The surface this antibody covered was a mostly helical patch on a helix-turn-helix transcriptional regulator from Mammaliicoccus, where hydrophobic side chains lay among lysines and acidic residues. Every structure and binding effect described here was inferred by computation, and none was observed in an experiment.

The target sequence was: MNKLKELRLENKYTQIKLSEVLNIPKSTYASYEQEHRSLPIKVAIILGDLYGVDWKIFLRNKYAIRTMKYITRTLDLFD

The starting Fv was: VH: EVQLVESGGGLVKPGGSLRLSCAASGYTDDKYFAHWVRQAPGKGLEWIGYIFVKYNQIHYNEKFKTRFTISVDKAKNSAYLQMNSLRAEDTAVYYCTREDLRISGLPYWGQGTLVTVSS VL: DIQMTQSPSSLSASVGDRVTITCRASEDVDSEVAWYQQKPGKVPKLLIYDTSSLHTGVPSRFSGTGSGTDYTLTISSLQPEDVATYFCQQNLYLPETFGQGTKLEIK

Modelled complex:
């Protein structure tokens, strides 16, 4: 599940209003939720501030996979 | 329970200026859009512009951009419309409206303030 | 700018009638359409947003549908208190634009 979509639905925000905050086309924002375009780090930071969360959660699948592999490699003596 | 009250309307001569105010009550955060919309007597609605308060992000209808300025004072919980170089065609009731990120429409309206531009 | 053209400009109907008001956008507005009611001497009131979402407190006899360039507001059973001018609005493109209005009266 894309965390971006999950948070928007939890807050009952609309795509059009978020696109206006970000000053981007609605279709561009929609493409981030559909994972047809990668979420830019600058956009993630703004959305993190708007939702009051760590912006890195929006990139979690991407960074979490790499971070988990790095952490697992570093701590593989215990796993 | 958002309540909006406009003020600052009145009679002004062509070429004059007015500053409209919109005092808001019943909310505590800054994640909202404050819009200005006008309605000439017996006519339809015309969008002037908005400000998204948290990031001070402003967008204008290009028709008004050179003469009208939107601003907010967060401490006073107020939005403003500065109107310069007024013309007869600017005669209208001016509404402030507010929306948050949940509704893609204008759910909160003030009662309006009349601006009359006449010799 | 996106033009929103309402049809009809005015109409009269009887209490209990089904009333339909249409709004045509000059370009595809991707269902980003809202509808407003303005009773005589009153401020506009939001009825519907996102084409079909009923705003809180609006009677269920109001409904909206449409896509692309063609949008419709329907009152399933007209009531005396529904005498008003109705406006559509697109808010996909800047500047946001309203239709010219449809004046609804009771026969």
């Amino acid at each position: 599940m894309n965390k971006l979509k999950e948070l928007r639905l939890e807050n009952k925000y609309t795509q059009i209003k978020l696109s206006e905050v970000l000053n981007i086309p609605k279709s561009t924002y929609a493409s981030y939720e559909q994972e047809h375009r990668s979420l830019p780090i600058k956009v993630a930071i703004i959305l993190g501030d708007l939702y009051g969360v760590d912006w890195k959660i929006f990139l979690r699948n991407k960074y979490a996979i790499r971070t988990m592999k790095y952490i697992t490699r570093t701590l593989d003596l215990f796993d | 329970e958002v309540q909006l009250v406009e003020s600052g309307g009145g009679l002004v001569k062509p070429g004059g200026s007015l500053r409209l105010s919109c005092a808001a009550s019943g909310y505590t955060d800054d994640k909202y859009f404050a819009h200005w919309v006008r309605q000439a007597p017996g006519k339809g609605l015309e969008w002037i512009g908005y400000i998204f308060v948290k990031y001070n992000q402003i967008h204008y209808n290009e028709k008004f951009k050179t003469r009208f300025t939107i601003s907010v004072d967060k401490a006073k919980n107020s939005a403003y419309l500065q109107m310069n170089s007024l013309r007869a065609e600017d005669t209208a009731v001016y509404y402030c409206t507010r929306e948050d990120l949940r509704i893609s429409g204008l759910p909160y309206w003030g009662q309006g303030t009349l601006v009359t531009v006449s010799s | 700018d996106i033009q929103m053209t309402q049809s009809p400009s005015s109409l009269s109907a009887s209490v209990g009638d089904r009333v339909t008001i249409t709004c045509r956008a000059s370009e595809d507005v991707d269902s980003e359409v809202a509808w407003y009611q303005q009773k005589p001497g009153k401020v506009p009131k939001l009825l519907i947003y996102d084409t079909s979402s009923l705003h809180t407190g609006v009677p269920s006899r109001f409904s909206g549908t449409g896509s692309g360039t063609d949008y419709t507001l329907t009152i399933s059973s007209l009531q005396p208190e529904d005498v008003a001018t109705y406006f559509c609005q697109q808010n996909l493109y800047l500047p946001e634009t309203f239709g010219q209005g449809t004046k609804l009266e009771i026969k």

Numbering runs sequentially along each chain, not by an antibody scheme. Binder residues carry VH or VL, and all others belong to the target. Each candidate was built on the best design so far and compared with it.

We begin in CDR-H1 with VH F33Y, where the phenylalanine had packed against Lys17, Glu20 and Val21. The predicted effect was strongly negative. No reliable pose emerged, perhaps because this snug site had no room for an added hydroxyl.

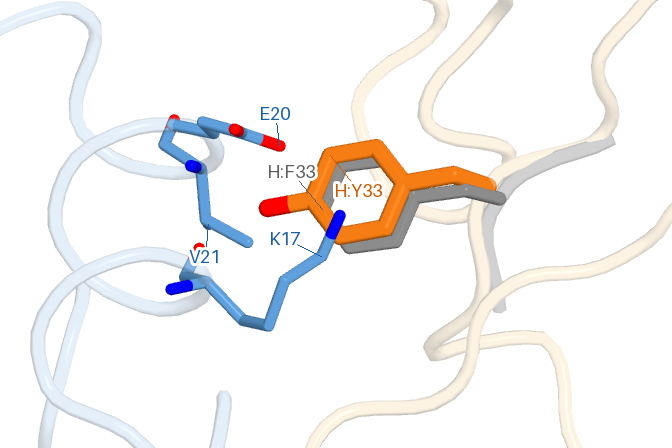
VH F33Y overlaid on the earlier pose near Lys17, Glu20 and Val21, with the old side chain gray, the new one orange and target residues blue. These views use one predicted model apiece and draw its polar contacts as dashes; the text goes by what most predictions agree on, which may be fewer bonds.

In VH F52Y/L101P/S104G, VH Phe52 had rested on Val21 and Leu50, and VH Ser104 on Lys17. VH Leu101 had touched Tyr13, Lys17 and Leu50 and shared a backbone hydrogen bond with Thr14. The predicted effect was negative by a wide margin, with no dependable pose. Proline restricts the backbone and lacks an amide hydrogen, so it may have disturbed that bond, though it was not tested alone.

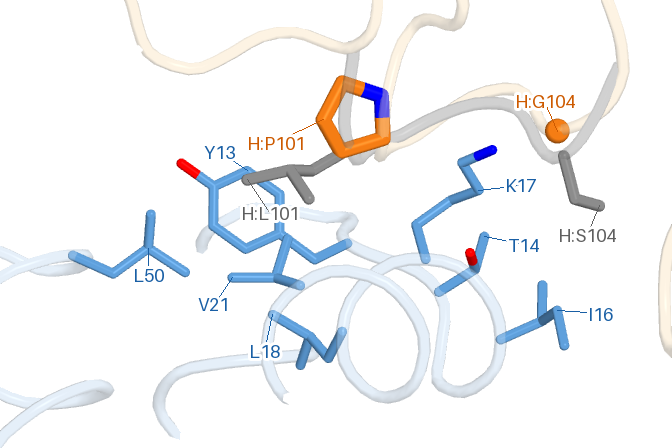
VH L101P/S104G overlaid on the earlier pose around Tyr13, Thr14, Lys17 and Leu50.

Next came VH K31E/Y55E with VL E32F. VH Lys31 had packed on Leu50 and hydrogen-bonded to its backbone. VH Tyr55 had lain against Val21 and Ile46, hydrogen-bonding to Asp49 and the backbones of Ile46 and Leu50. VL Glu32 had touched Ile16 and formed a salt bridge with Lys26. Together they had a negative predicted effect and left the pose uncertain. New acids near Asp49 and the removal of a partner for Lys26 were both plausible costs.

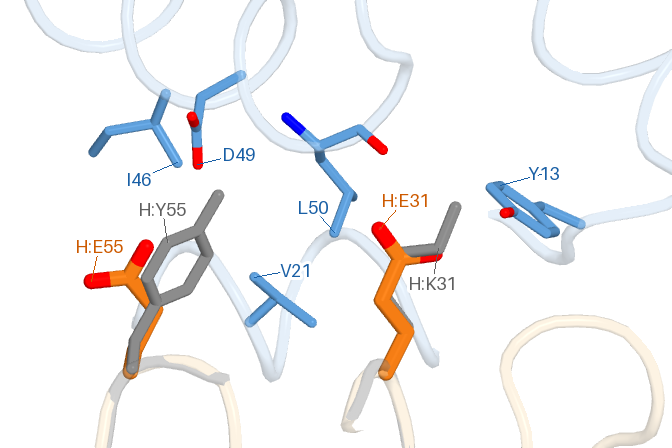
VH K31E/Y55E overlaid on the earlier pose near Ile46, Asp49 and Leu50.

VL D30G/D50I replaced two aspartates. VL Asp30 had held Lys26 through a salt bridge and a backbone hydrogen bond, while VL Asp50 had only grazed Thr14. The predicted effect was sharply negative, and the binder could not be placed with confidence. Removing the partner of Lys26 seemed the likelier cause.

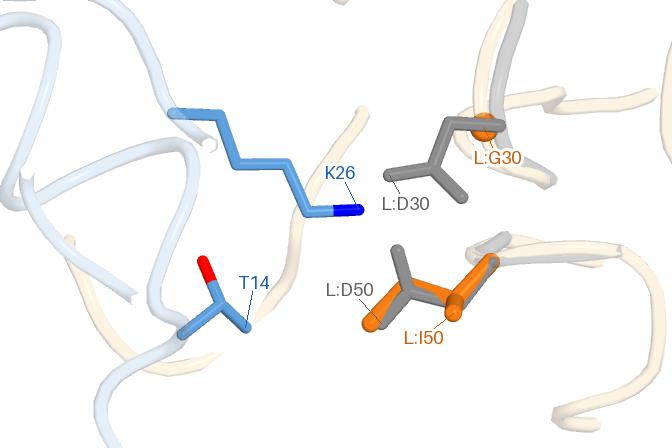
VL D30G/D50I overlaid on the earlier pose beside Thr14 and Lys26.

VH K31R/F33I/Y55F changed the lysine on Leu50, the ring over Lys17, Glu20 and Val21, and the tyrosine beside Ile46 and Asp49. A large negative effect was predicted, with no trustworthy pose. Although these replacements look conservative, they removed one flat aromatic face and one hydrogen-bonding hydroxyl, and either may have mattered.

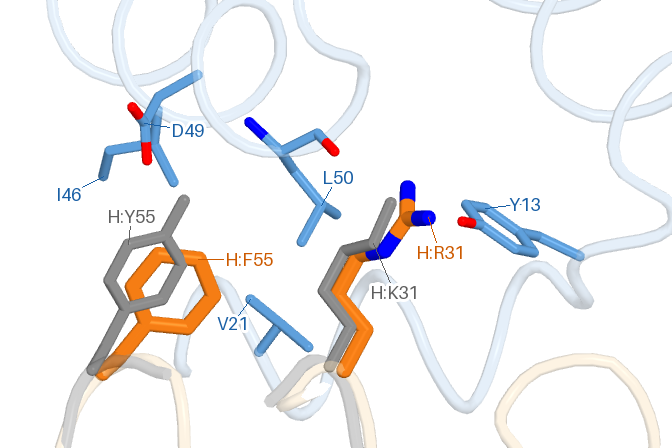
VH K31R/Y55F overlaid on the earlier pose near Ile46, Asp49 and Leu50.

VH F33L/L101A with VL L92I altered both hydrophobic residues on Lys17, along with a leucine against Lys26. The predicted effect was heavily negative, and the pose was unresolved. Smaller side chains probably covered less of the target, although the three contributions could not be separated.

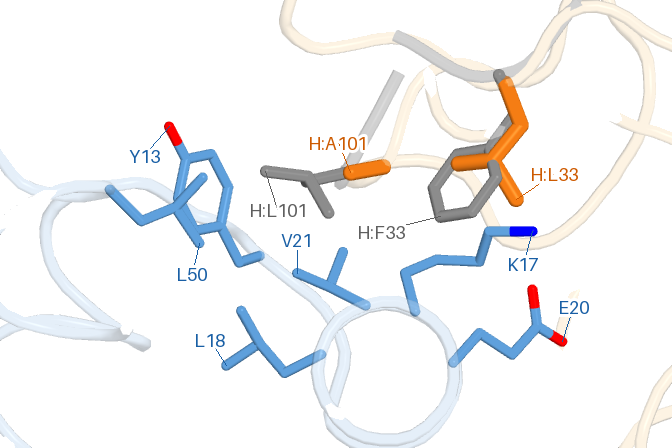
VH F33L/L101A overlaid on the earlier pose around Tyr13, Lys17, Val21 and Leu50.

Now consider VH Y50R in CDR-H2, where the tyrosine had packed against Glu20. The predicted effect was positive, and the replacement was carried forward. Arginine kept the packing and added a salt bridge, which probably suited an acid that also lay near VH Glu99 and VL Glu96. Nearby, VH His59 gained a hydrogen bond to Asn23, while VH Gln57 lost its packing on Val21 and its bond to the Glu20 backbone.

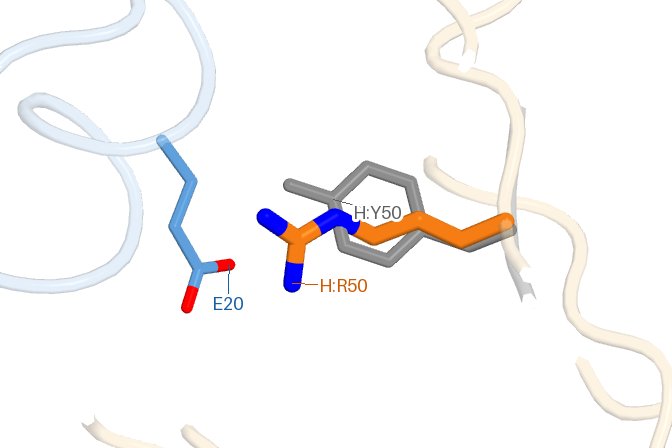
VH Y50R beside Glu20.

Then came VH Q57L/S104A with VL S53T. VH Gln57 had still hydrogen-bonded to the Val21 backbone, VH Ser104 had brushed Thr14, Ile16 and Lys17, and VL Ser53 had made no lasting contact. This combination had a positive predicted effect, and all three replacements stayed. VH Leu57 and VH Leu101 now both packed on Val21, while the other two replacements added no contacts. Better hydrophobic coverage may have outweighed a new closeness between the like charges of VH Arg50 and Lys17.

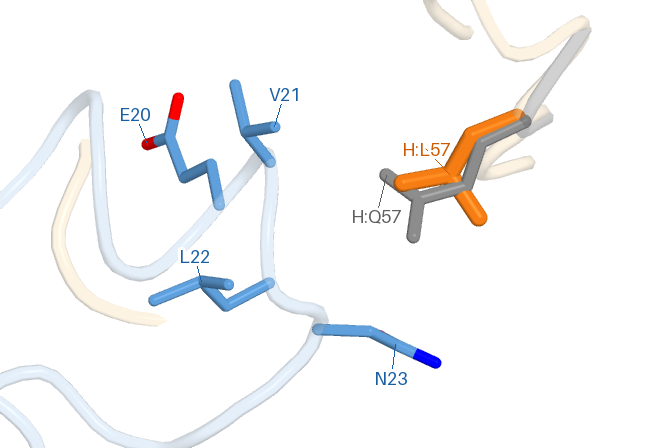
VH Q57L near Glu20, Val21, Leu22 and Asn23.

VH K31G/A104S replaced the lysine bonded to Leu50 and the alanine skimming Thr14, Ile16 and Lys17. Here the predicted effect was negative. Serine made the same glancing contacts as alanine, but glycine no longer reached the target, making the lost hold on Leu50 the likelier explanation.

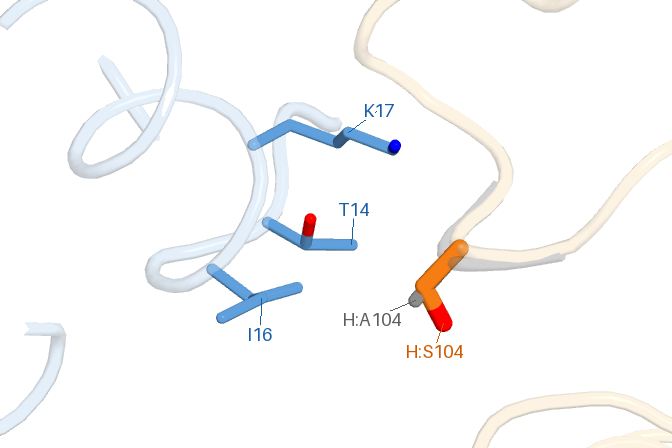
VH A104S beside Thr14, Ile16 and Lys17.

VH R50Y exchanged the arginine paired with Glu20 for the original tyrosine. The predicted effect was strongly negative. Tyrosine still packed there but offered no salt bridge. VH Tyr55 also lost its bonds to the Ile46 and Leu50 backbones, and VH Leu101 left Val21, suggesting that the charge pair helped seat neighbouring residues too.

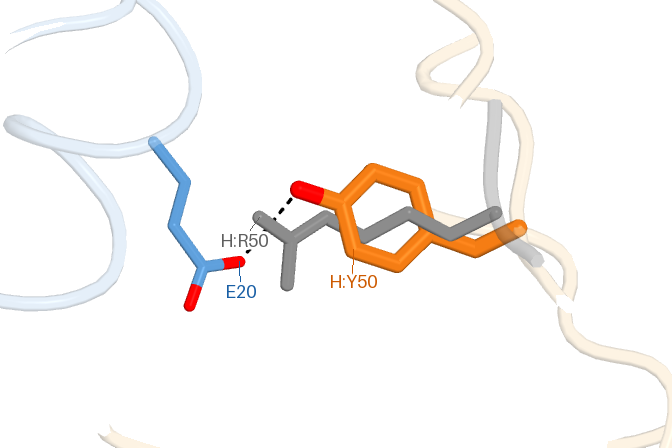
VH R50Y beside Glu20.

In VH A34S/E99G, the alanine had made no steady contact, while the glutamate had packed and formed a salt bridge with Lys17 but sat close to Glu20. The prediction was for a positive effect, and both replacements were retained. Neither new residue held the target. VH Tyr55 gained packing on Asp49, VH Arg50 no longer crowded Lys17, and VH Leu101 lost its Val21 contact. Relief of charge repulsion may have been worth more than the salt bridge, though the serine could also have contributed.

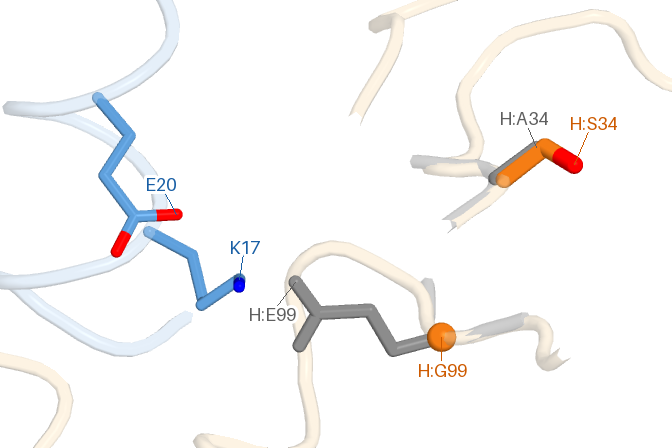
VH A34S/E99G near Lys17 and Glu20.

VH L57N/R102I/A104F changed the leucine on Val21, the arginine lying along Lys12 and Tyr13, and the alanine near Thr14, Ile16 and Lys17. Its predicted effect was strongly negative. The binder moved to a different pose, with VH Asn57 at the target's Ile45 and Trp55, VH Ile102 on Thr67, and VH Phe104 against the target's Lys56, Ile57 and Arg60. Lost packing or the bulky new ring may have disfavored the original site.

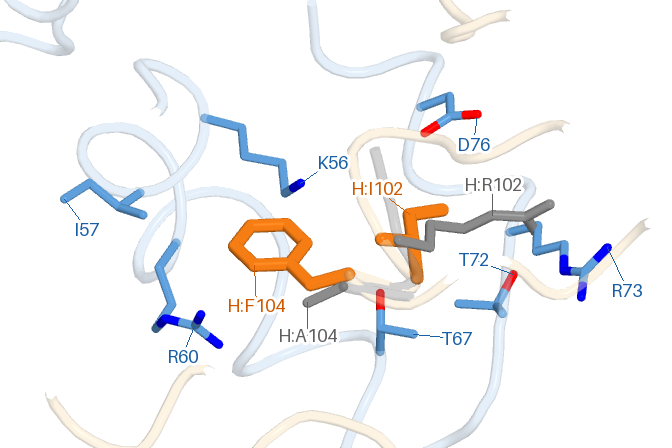
VH R102I/A104F, with the earlier binder overlaid on this candidate's pose, near the target's Lys56, Ile57, Arg60 and Thr67.

VH R50Y/R102K with VL T53N replaced the arginine on Glu20, the arginine on Lys12 and Tyr13, and a threonine with no stable contact. The effect was predicted to be negative. Lysine preserved the packing, and asparagine stayed clear of the target. Tyrosine hydrogen-bonded to Glu20 this time, but a neutral partner apparently fell short of a charged one.

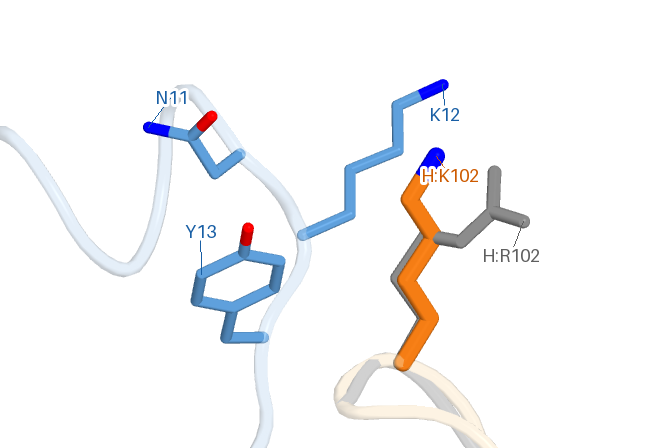
VH R102K beside Asn11, Lys12 and Tyr13.

In VH Y55V with VL L92I, the tyrosine had packed and hydrogen-bonded around Val21, Ile46, Asp49 and Leu50, and the leucine had touched Lys26. A large negative effect was predicted. Isoleucine kept Lys26 and added Ile16, whereas valine held none of the tyrosine's contacts, probably because it was too short and lacked a hydroxyl.

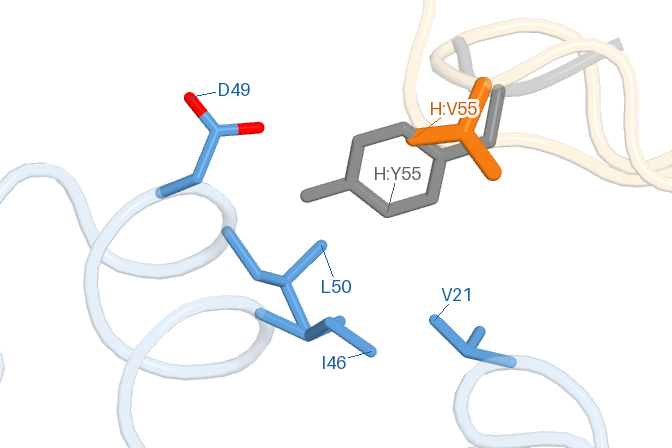
VH Y55V near Val21, Ile46, Asp49 and Leu50.

VH F33R/F52V replaced two rings that met at Val21, the first also covering Lys17 and Glu20 and the second Leu50. The predicted effect was markedly negative, without a credible pose. Arginine might have paired with Glu20, but it would also have approached Lys17, and both aromatic faces were gone.

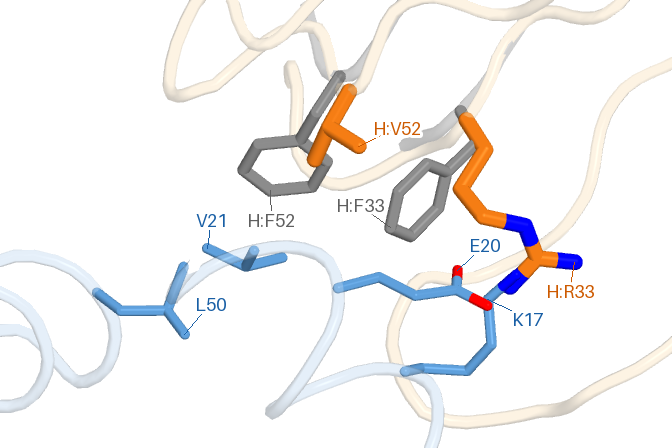
VH F33R/F52V overlaid on the earlier pose around Lys17, Glu20, Val21 and Leu50.

VH Y55D with VL E32K changed the tyrosine bonded to Asp49 and the glutamate paired with Lys26. The predicted effect was again strongly negative, and no pose was convincing. Each replacement would have put like charges together, which probably compounded the lost contacts.

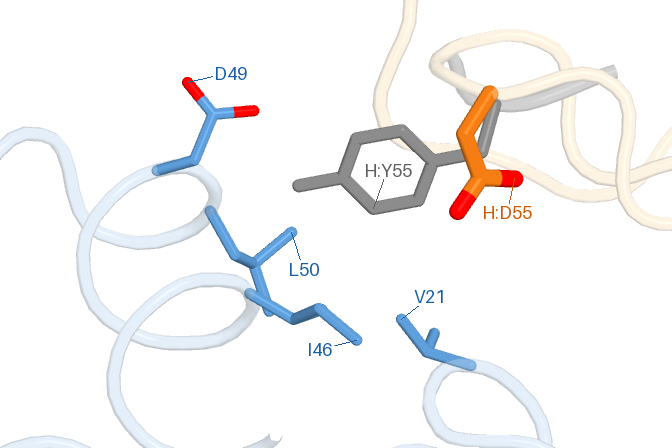
VH Y55D overlaid on the earlier pose near Val21, Ile46, Asp49 and Leu50.

The best design overall therefore carried VH A34S/Y50R/Q57L/E99G/S104A and VL S53T. Its interface was modelled with confidence, and its predicted binding was far better than that of the starting Fv.

Its sequence was: VH: EVQLVESGGGLVKPGGSLRLSCAASGYTDDKYFSHWVRQAPGKGLEWIGRIFVKYNLIHYNEKFKTRFTISVDKAKNSAYLQMNSLRAEDTAVYYCTRGDLRIAGLPYWGQGTLVTVSS VL: DIQMTQSPSSLSASVGDRVTITCRASEDVDSEVAWYQQKPGKVPKLLIYDTSTLHTGVPSRFSGTGSGTDYTLTISSLQPEDVATYFCQQNLYLPETFGQGTKLEIK

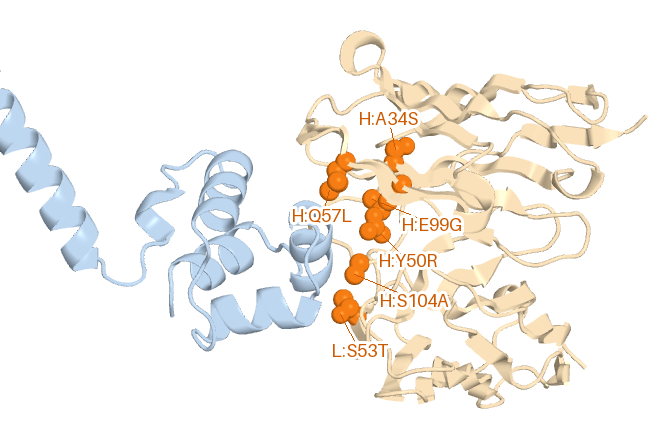
The whole final complex, with the target pale blue, the binder pale orange and side chains that differ from the start as orange spheres.

So what did this target want? The predictions favored hydrophobic cover across Tyr13, Lys17, Val21 and Leu50, supplied by phenylalanines at VH 33 and 52 and leucines at VH 57 and 101. Tyrosine at VH 55 combined packing with hydrogen bonds around Ile46 and Asp49. At the edges, VH Lys31 held Leu50 and the long side chain of VH Arg102 lay along Lys12 and Tyr13.

They also favored matched charges: arginine at VH 50 for Glu20, the unchanged VH Lys54 for Asp49, and acids at VL 30 and 32 for Lys26. Glycine at VH 99 and a small residue at VH 104 suited the best design. The things to avoid, with the caution that most were tested in combination, were shrinking the hydrophobic core, adding a hydroxyl at VH 33 or removing the one at VH 55, and placing acids near Glu20 or Asp49 or a positive charge against Lys26.